# Substitutions in a minibinder against a Clostridium tetani tRNA-binding domain

The surface covered by this binder lies on the tRNA-binding domain of the phenylalanine--tRNA ligase beta subunit from Clostridium tetani. It consists mostly of strands and loops, mixing hydrophobic side chains with glycines and basic residues, while a helix contributes a lysine and a glutamate.

Target sequence: GDEIQNVVTGKIEKIERHPDADKLVVCSVNIGKEEPIQIVTGANNMKEEDIVPVAVHGAVLPNDVKIKKGKLRGIMSNGMMCSEKELGMPESGVDGLMILPSDTAIGKDIK

Starting minibinder, 65 residues: MTPEEKWEILEKAGFTLLERLLYLIYFEGFENEEEPDPIFTASPEYREKIKKMAEEEIAEAEKQQ

Here is the predicted structure of the unmutated complex.
């Protein structure tokens, strides 16, 4: 039950405000594919060029939470960027998204 | 109390984004739609766990007002 699946490294290339929700932003995230994917998030501790864990469509997270393409306040999101806690990692005191070293390879499985 | 105020309470209490969205989407009508298309699915058991944790924090915050 606590195993994660389909979480890959992604580089945030663009962050824009969500048109209809003040707590949300719309990100373009490079996961090693031909085109970046769009992800809507409420996280606020990241900046462009940060590398983060990305749970793509079909990902399984702890507590059998399954990530799918969907909408947040009317804007399509093709995955979820994750914190350490959401991945089931020991809490390190980092609040928000897990920020990976800047030399991390993009599009690689996180385990 | 508004959904936005509840979001802030849960954020300050250390709830992850997933936990906050789960609570607001399933229990507070965050998406403003009759049939929301959420970015995840969660078991009824996990939804209830998060609901109880969230309600406890919200109730405590209401006492501080």
């Amino acid at each position: 039950g606590d195993e994660i699946q389909n979480v890959v490294t992604g580089k945030i290339e663009k962050i824009e405000r969500h048109p209809d929700a003040d707590k949300l932003v719309v990100c373009s995230v490079n996961i090693g594919k031909e085109e970046p994917i769009q992800i809507v998030t409420g996280a606020n501790n990241m900046k462009e060029e940060d590398i983060v864990p990305v749970a793509v469509h079909g990902a399984v997270l702890p507590n059998d939470v399954k990530i799918k393409k969907g909408k947040l306040r009317g804007i399509m999101s093709n995955g979820m960027m994750c914190s350490e806690k959401e991945l089931g990692m020991p809490e390190s005191g980092v609040d928000g998204l897990m920020i990976l070293p800047s030399d991390t390879a993009i599009g690689k499985d996180i385990k | 109390m508004t959904p936005e105020e509840k979001w802030e309470i849960l954020e300050k209490a250390g709830f992850t984004l997933l936990e906050r969205l789960l609570y607001l989407i399933y229990f507070e009508g965050f998406e403003n739609e009759e049939e929301p298309d959420p970015i995840f699915t969660a078991s009824p058991e996990y939804r209830e766990k998060i609901k109880k944790m969230a309600e406890e924090e919200i109730a405590e915050a209401e006492k501080q007002q």

The binder's first helix lay against target Lys23, Gly42 and Arg73, and the start of its second met target Val65, Met80, Lys85 and Glu86. A long loop followed the target from Lys66 to Arg73, and the third helix reached target Asn63 and Val65. All structures and binding outcomes here were computed rather than measured. Each variant was built on the best design so far, called the template.

1. The predicted affinity of the Glu11Leu variant came out about even with the template's. Glu11, in the binder's first helix, had only grazed target Asn44, and leucine found no steady partner, so little seemed to depend on this charge.

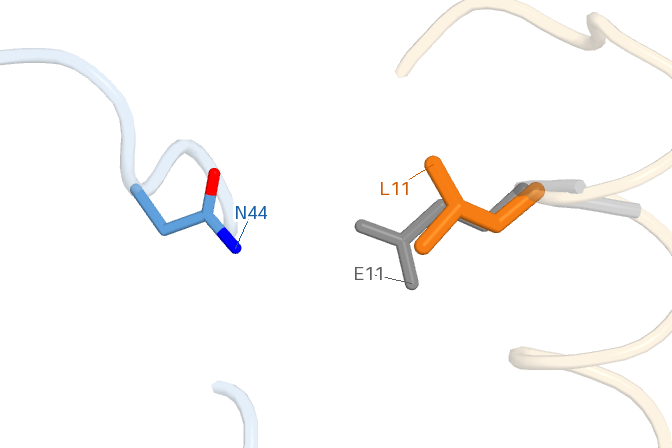
Glu11Leu near target Asn44, with the old side chain gray, the new one orange and target residues blue. The close-ups each come from a single predicted structure, whose polar contacts are dashed; the description keeps to bonds found in a majority of the models.

2. The Glu11Asp variant was compared with the template, and its modelled binding was judged roughly equivalent. The shorter acid gave up the marginal contact with target Asn44, and binder Thr41 slipped off target Lys68, apparently at little cost.

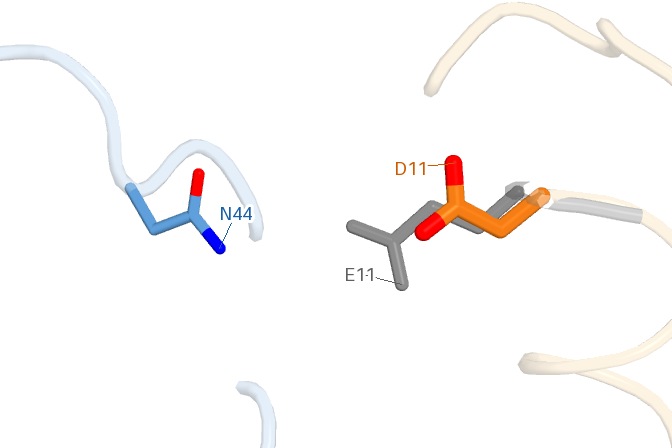
Glu11Asp beside target Asn44.

3. With Leu18Val, predicted binding went down. Leu18, early in the binder's second helix, rested against target Val65, Met80 and Glu86 and hydrogen-bonded to that glutamate through its backbone. Valine kept these contacts and binder Phe40 gained one with target Met80, but binder Pro38 and Thr41 lost their hold on target Lys68. The shorter, beta-branched side chain may have changed how the binder sat.

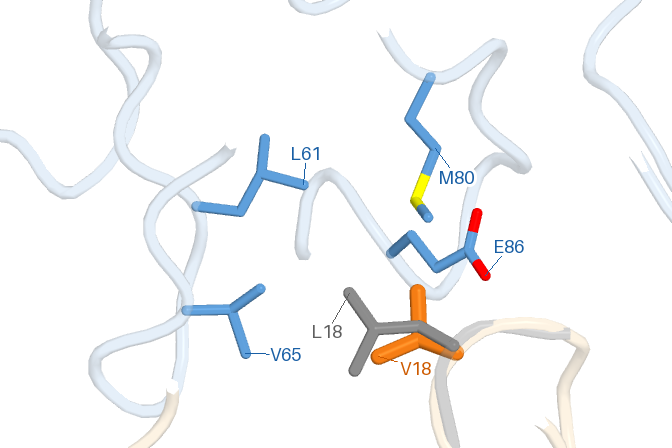
Leu18Val with target Leu61, Val65, Met80 and Glu86.

4. The computed affinity of Leu18Lys/Glu19Gln fell far behind the template's. The binder could not be placed reliably, leaving its new contacts unknown. Lysine brought a charge to a position that had faced hydrophobic target Val65 and Met80, while glutamine removed the charge that had paired with target Lys85. Either could have contributed.

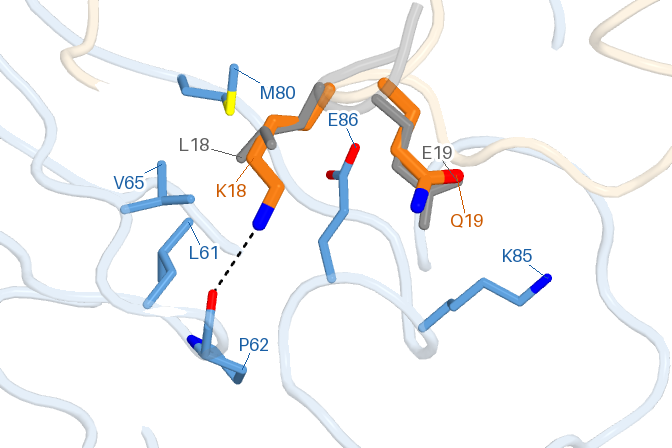
Leu18Lys/Glu19Gln with target Val65, Met80, Lys85 and Glu86.

5. Thr16Asn/Glu19Tyr was set against the template, and its predicted binding was worse. Thr16, just before the binder's second helix, had touched target Lys85 and hydrogen-bonded to target Glu86; asparagine merely rested against the latter. Tyrosine replaced the salt bridge to target Lys85 with a glancing contact, and the binder's long loop lost hydrogen bonds too. Poorer polar pairing was a plausible cause, though the substitutions were not separated.

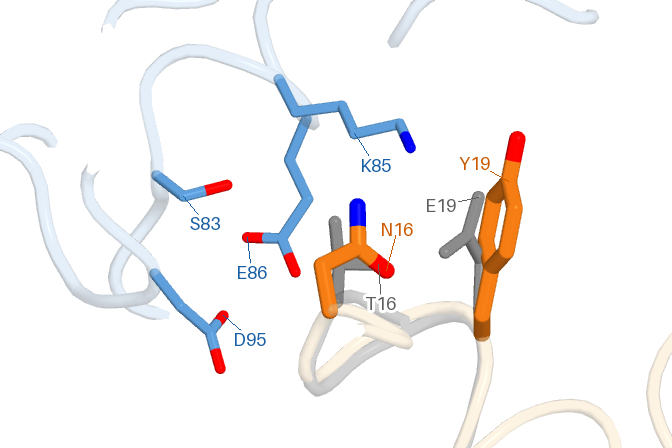
Thr16Asn/Glu19Tyr with target Ser83, Lys85, Glu86 and Asp95.

6. Making Phe40Met in the binder's long loop lowered predicted binding. The ring had lain against target Val65 and Ile67, whereas methionine only brushed these and nearby residues. Other loop contacts with target Lys68 and Arg73 disappeared, suggesting that a flexible chain supported the loop less well.

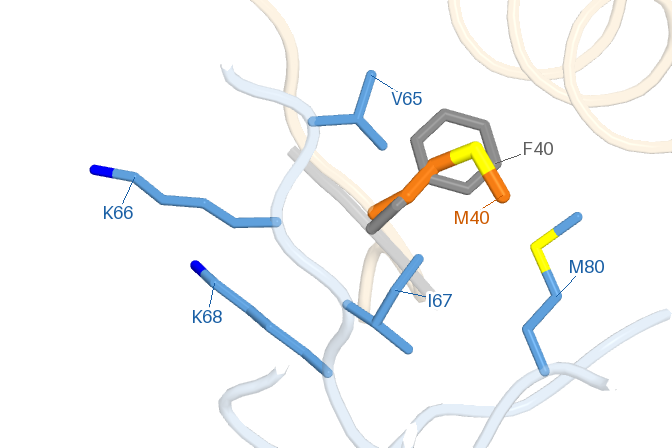
Phe40Met with target Val65, Lys66, Ile67 and Met80.

7. In modelled affinity, Trp7Lys came out far behind the template. The tryptophan, in the binder's first helix, had covered target Lys23 and Gly42, where the lack of a glycine side chain lets a flat ring approach the backbone. Lysine gave up this packing and put a positive charge near target Arg73. Both effects probably mattered, and hydrogen bonds from the binder's backbone to target Arg73 and Glu86 also vanished.

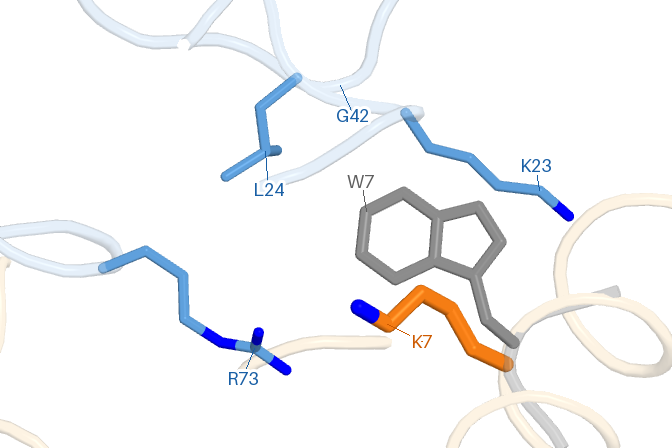
Trp7Lys with target Lys23, Leu24, Gly42 and Arg73.

8. Glu4Val was assessed against the template, and its computed binding was about the same. A salt bridge from the binder's first helix to target Arg73 gave way to a faint contact with target Lys23. Ion pairs that compete with water often contribute little, which may explain the tolerance.

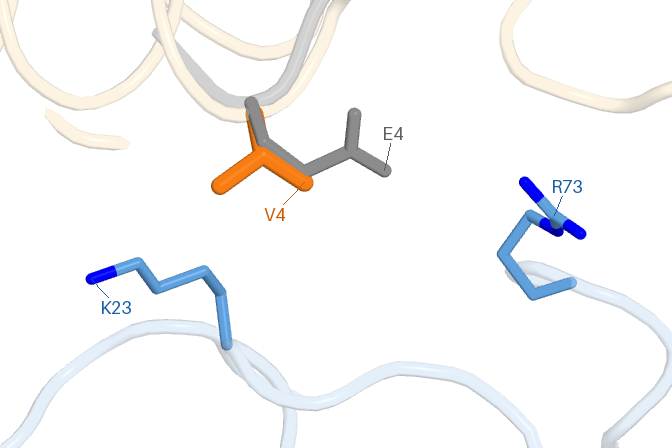
Glu4Val with target Lys23 and Arg73.

9. With Tyr46Phe in the binder's third helix, predicted binding stayed about level. Phenylalanine lay against target Asn63 and Val65 as tyrosine had, so the hydroxyl appeared dispensable.

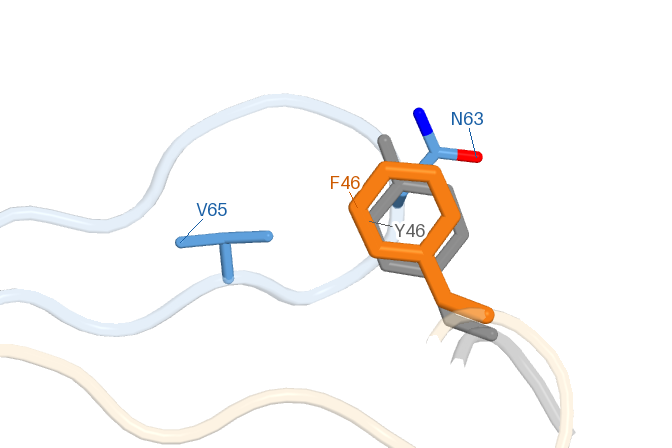
Tyr46Phe with target Asn63 and Val65.

10. The expected affinity of Ile39Phe/Tyr46Leu trailed the template's by a wide margin. Binder Ile39, in the long loop, had fitted against target Gly70 and Leu72. Phenylalanine kept the backbone hydrogen bond with target Lys68 but left Leu72 and reached Ser77 and Gly79, while binder Leu46 only skimmed target Asn63 and Val65. Polar links to target Lys85 and Glu86 also broke. Extra bulk at one position, the missing ring at the other, or both could have been responsible.

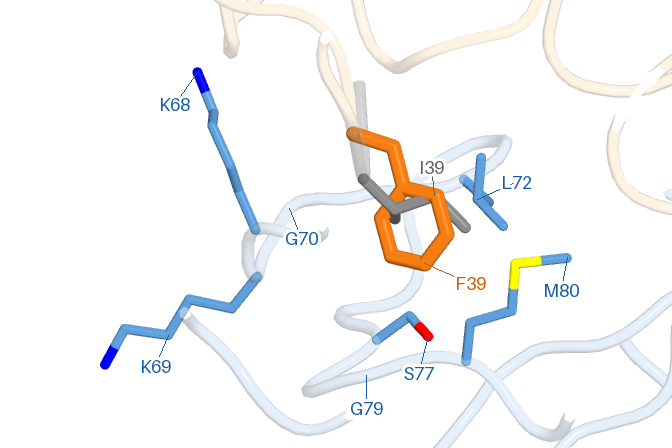
Ile39Phe with target Lys68, Gly70, Leu72, Ser77 and Gly79.

11. Glu11Asp/Phe40Tyr was weighed against the template, and its modelled binding was far worse. Binder Asp11 again had no steady partner. Tyrosine kept target Ile67 but traded Val65 for Met80, and the binder's backbone lost hydrogen bonds to target Lys68, Arg73 and Glu86. Because Glu11Asp alone had been neutral, Phe40Tyr was the likelier cause, perhaps because its hydroxyl suited this hydrophobic patch poorly.

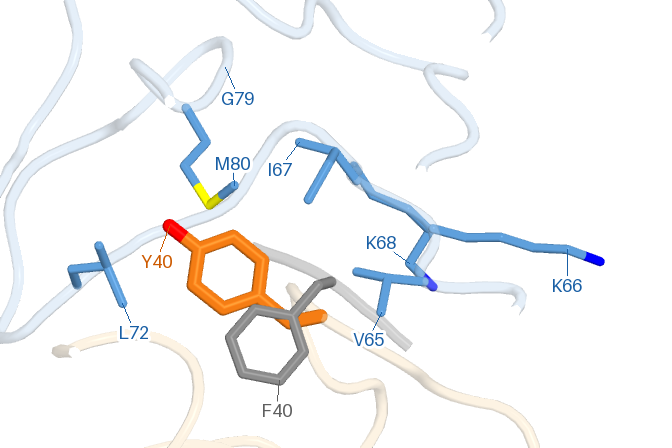
Phe40Tyr with target Val65, Ile67 and Met80.

12. Introducing Leu18His sent predicted binding sharply down. No dependable bound arrangement emerged, so contacts could not explain the drop. A polar, rigid ring was presumably a poor replacement for leucine against target Val65 and Met80.

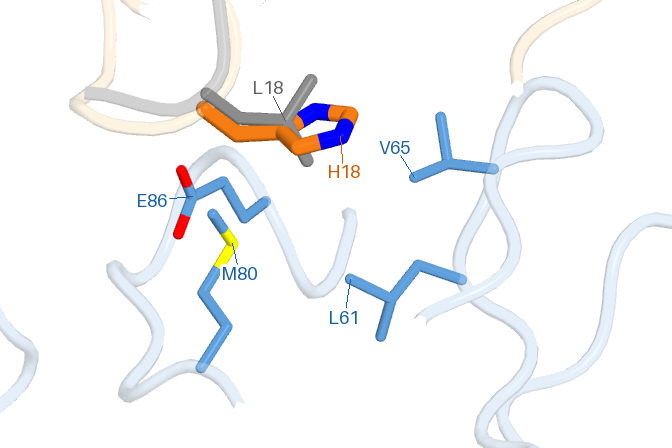
Leu18His with target Leu61, Val65, Met80 and Glu86.

13. The computed affinity of Leu18Ile/Ile39Lys came out far below the template's. The binder's placement was again uncertain. Isoleucine introduced beta-branching at binder position 18, as valine had, and lysine added positive charge to a loop that had run beside target Lys68 and Lys71. Either might have disturbed the fit.

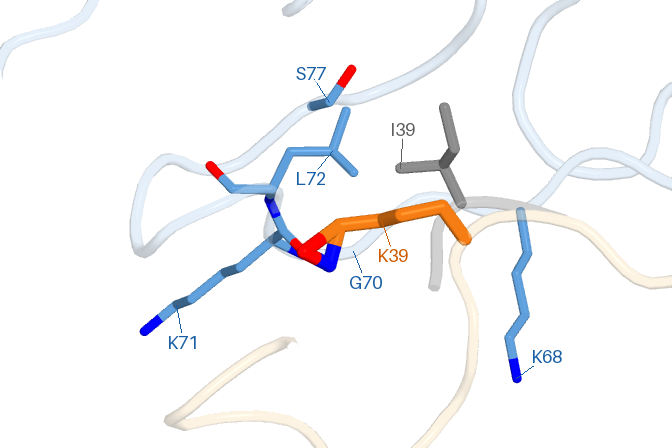
Ile39Lys with target Lys68, Gly70, Lys71 and Leu72.

14. Leu17Thr was compared with the template, and its predicted binding was judged better. At the start of the binder's second helix, leucine had touched target Thr41 and Gly42. Threonine kept the glycine contact and the backbone hydrogen bond to target Glu86, but no longer reached target Thr41. These contacts did not explain the gain, although a smaller, polar residue may have suited the spot. This variant replaced the starting design as the template.

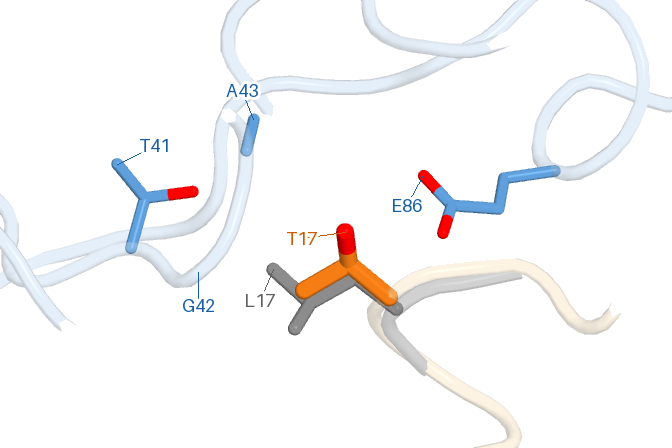
Leu17Thr with target Thr41, Gly42, Ala43 and Glu86.

15. When Phe30Trp/Ile39Pro was added in the long loop, predicted binding went up. Tryptophan kept contact with target Leu24 and Arg73 and extended to Ala21, though the backbone hydrogen bond to Arg73 was lost. Proline retained isoleucine's contacts with target Lys68, Gly70 and Leu72 and added Ser77. Binder Glu31 settled against target Arg73, while binder Phe40 left target Val65 and Ile67. A broader ring, a stiffer loop or both may have helped, and the pair was carried into the template alongside Leu17Thr.

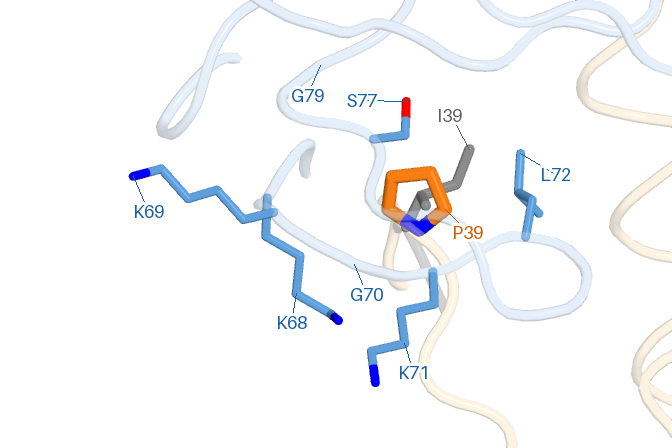
Ile39Pro with target Lys68, Gly70, Leu72 and Ser77.

16. The modelled affinity of Glu34Asn came out about even with the new template's. Neither residue at this binder loop position made steady contact with the target, which probably explained the indifference. The substitution was not kept.

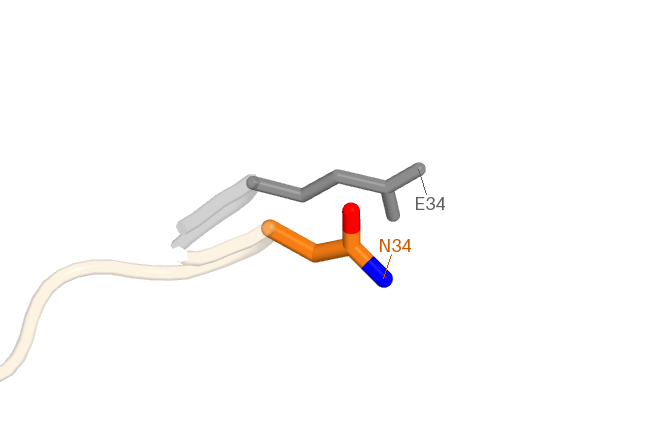
Glu34Asn, with no target residue close enough to be drawn.

17. Glu8Asp/Pro38Tyr was set against the template, and its computed binding was worse. In the binder's first helix, aspartate preserved the salt bridge with target Lys23 but lost glutamate's packing against it. Tyrosine kept the backbone hydrogen bond to target Lys68. Binder Trp30 gained a backbone hydrogen bond to target Arg73, but binder Leu21 left target Leu72. Shorter reach or a looser loop may have been the cost, and the template stood.

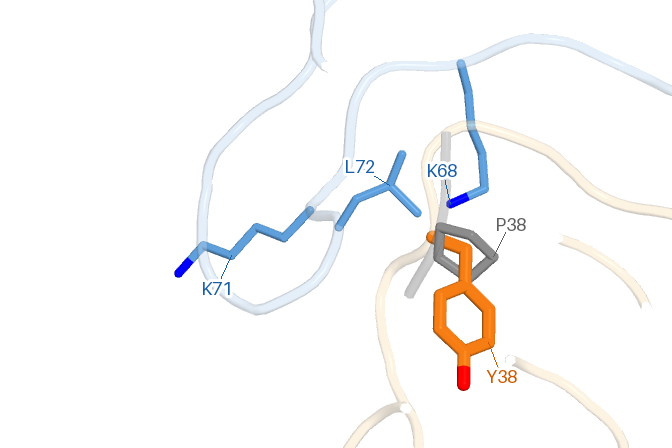
Pro38Tyr with target Lys68, Lys71 and Leu72.

The best design overall was Leu17Thr/Phe30Trp/Ile39Pro, which had a confidently modelled interface and was predicted to bind far better than the starting design.

Final sequence: MTPEEKWEILEKAGFTTLERLLYLIYFEGWENEEEPDPPFTASPEYREKIKKMAEEEIAEAEKQQ

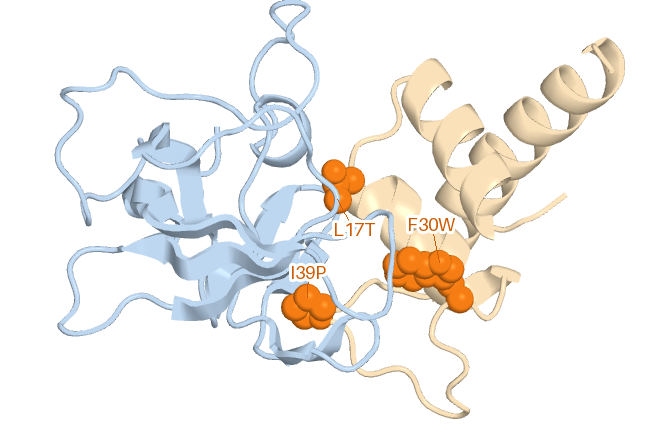
The whole final complex, with the target pale blue, the binder pale orange and side chains that differ from the start as orange spheres.

Against this target, the predictions favored leucine at binder position 18, facing target Val65 and Met80, and tryptophan at 7, over target Lys23 and Gly42. They favored threonines at binder positions 16 and 17, where the approach to the second helix and its first residues hydrogen-bonded to target Glu86. In the long loop, they preferred Trp30 and Pro39 as a pair, with backbone hydrogen bonds to target Lys66, Lys68 and Lys71. Binder Glu8, Glu19 and Pro38 seemed worth keeping, although each was changed only alongside another residue. Phenylalanine outperformed methionine and apparently tyrosine at binder position 40, though its contacts later disappeared. Either tyrosine or phenylalanine served at 46, and positions 4, 11 and 34 tolerated what was tried. The predictions argued against polar or beta-branched residues at binder position 18, and against introducing lysine opposite the target's basic or hydrophobic patches.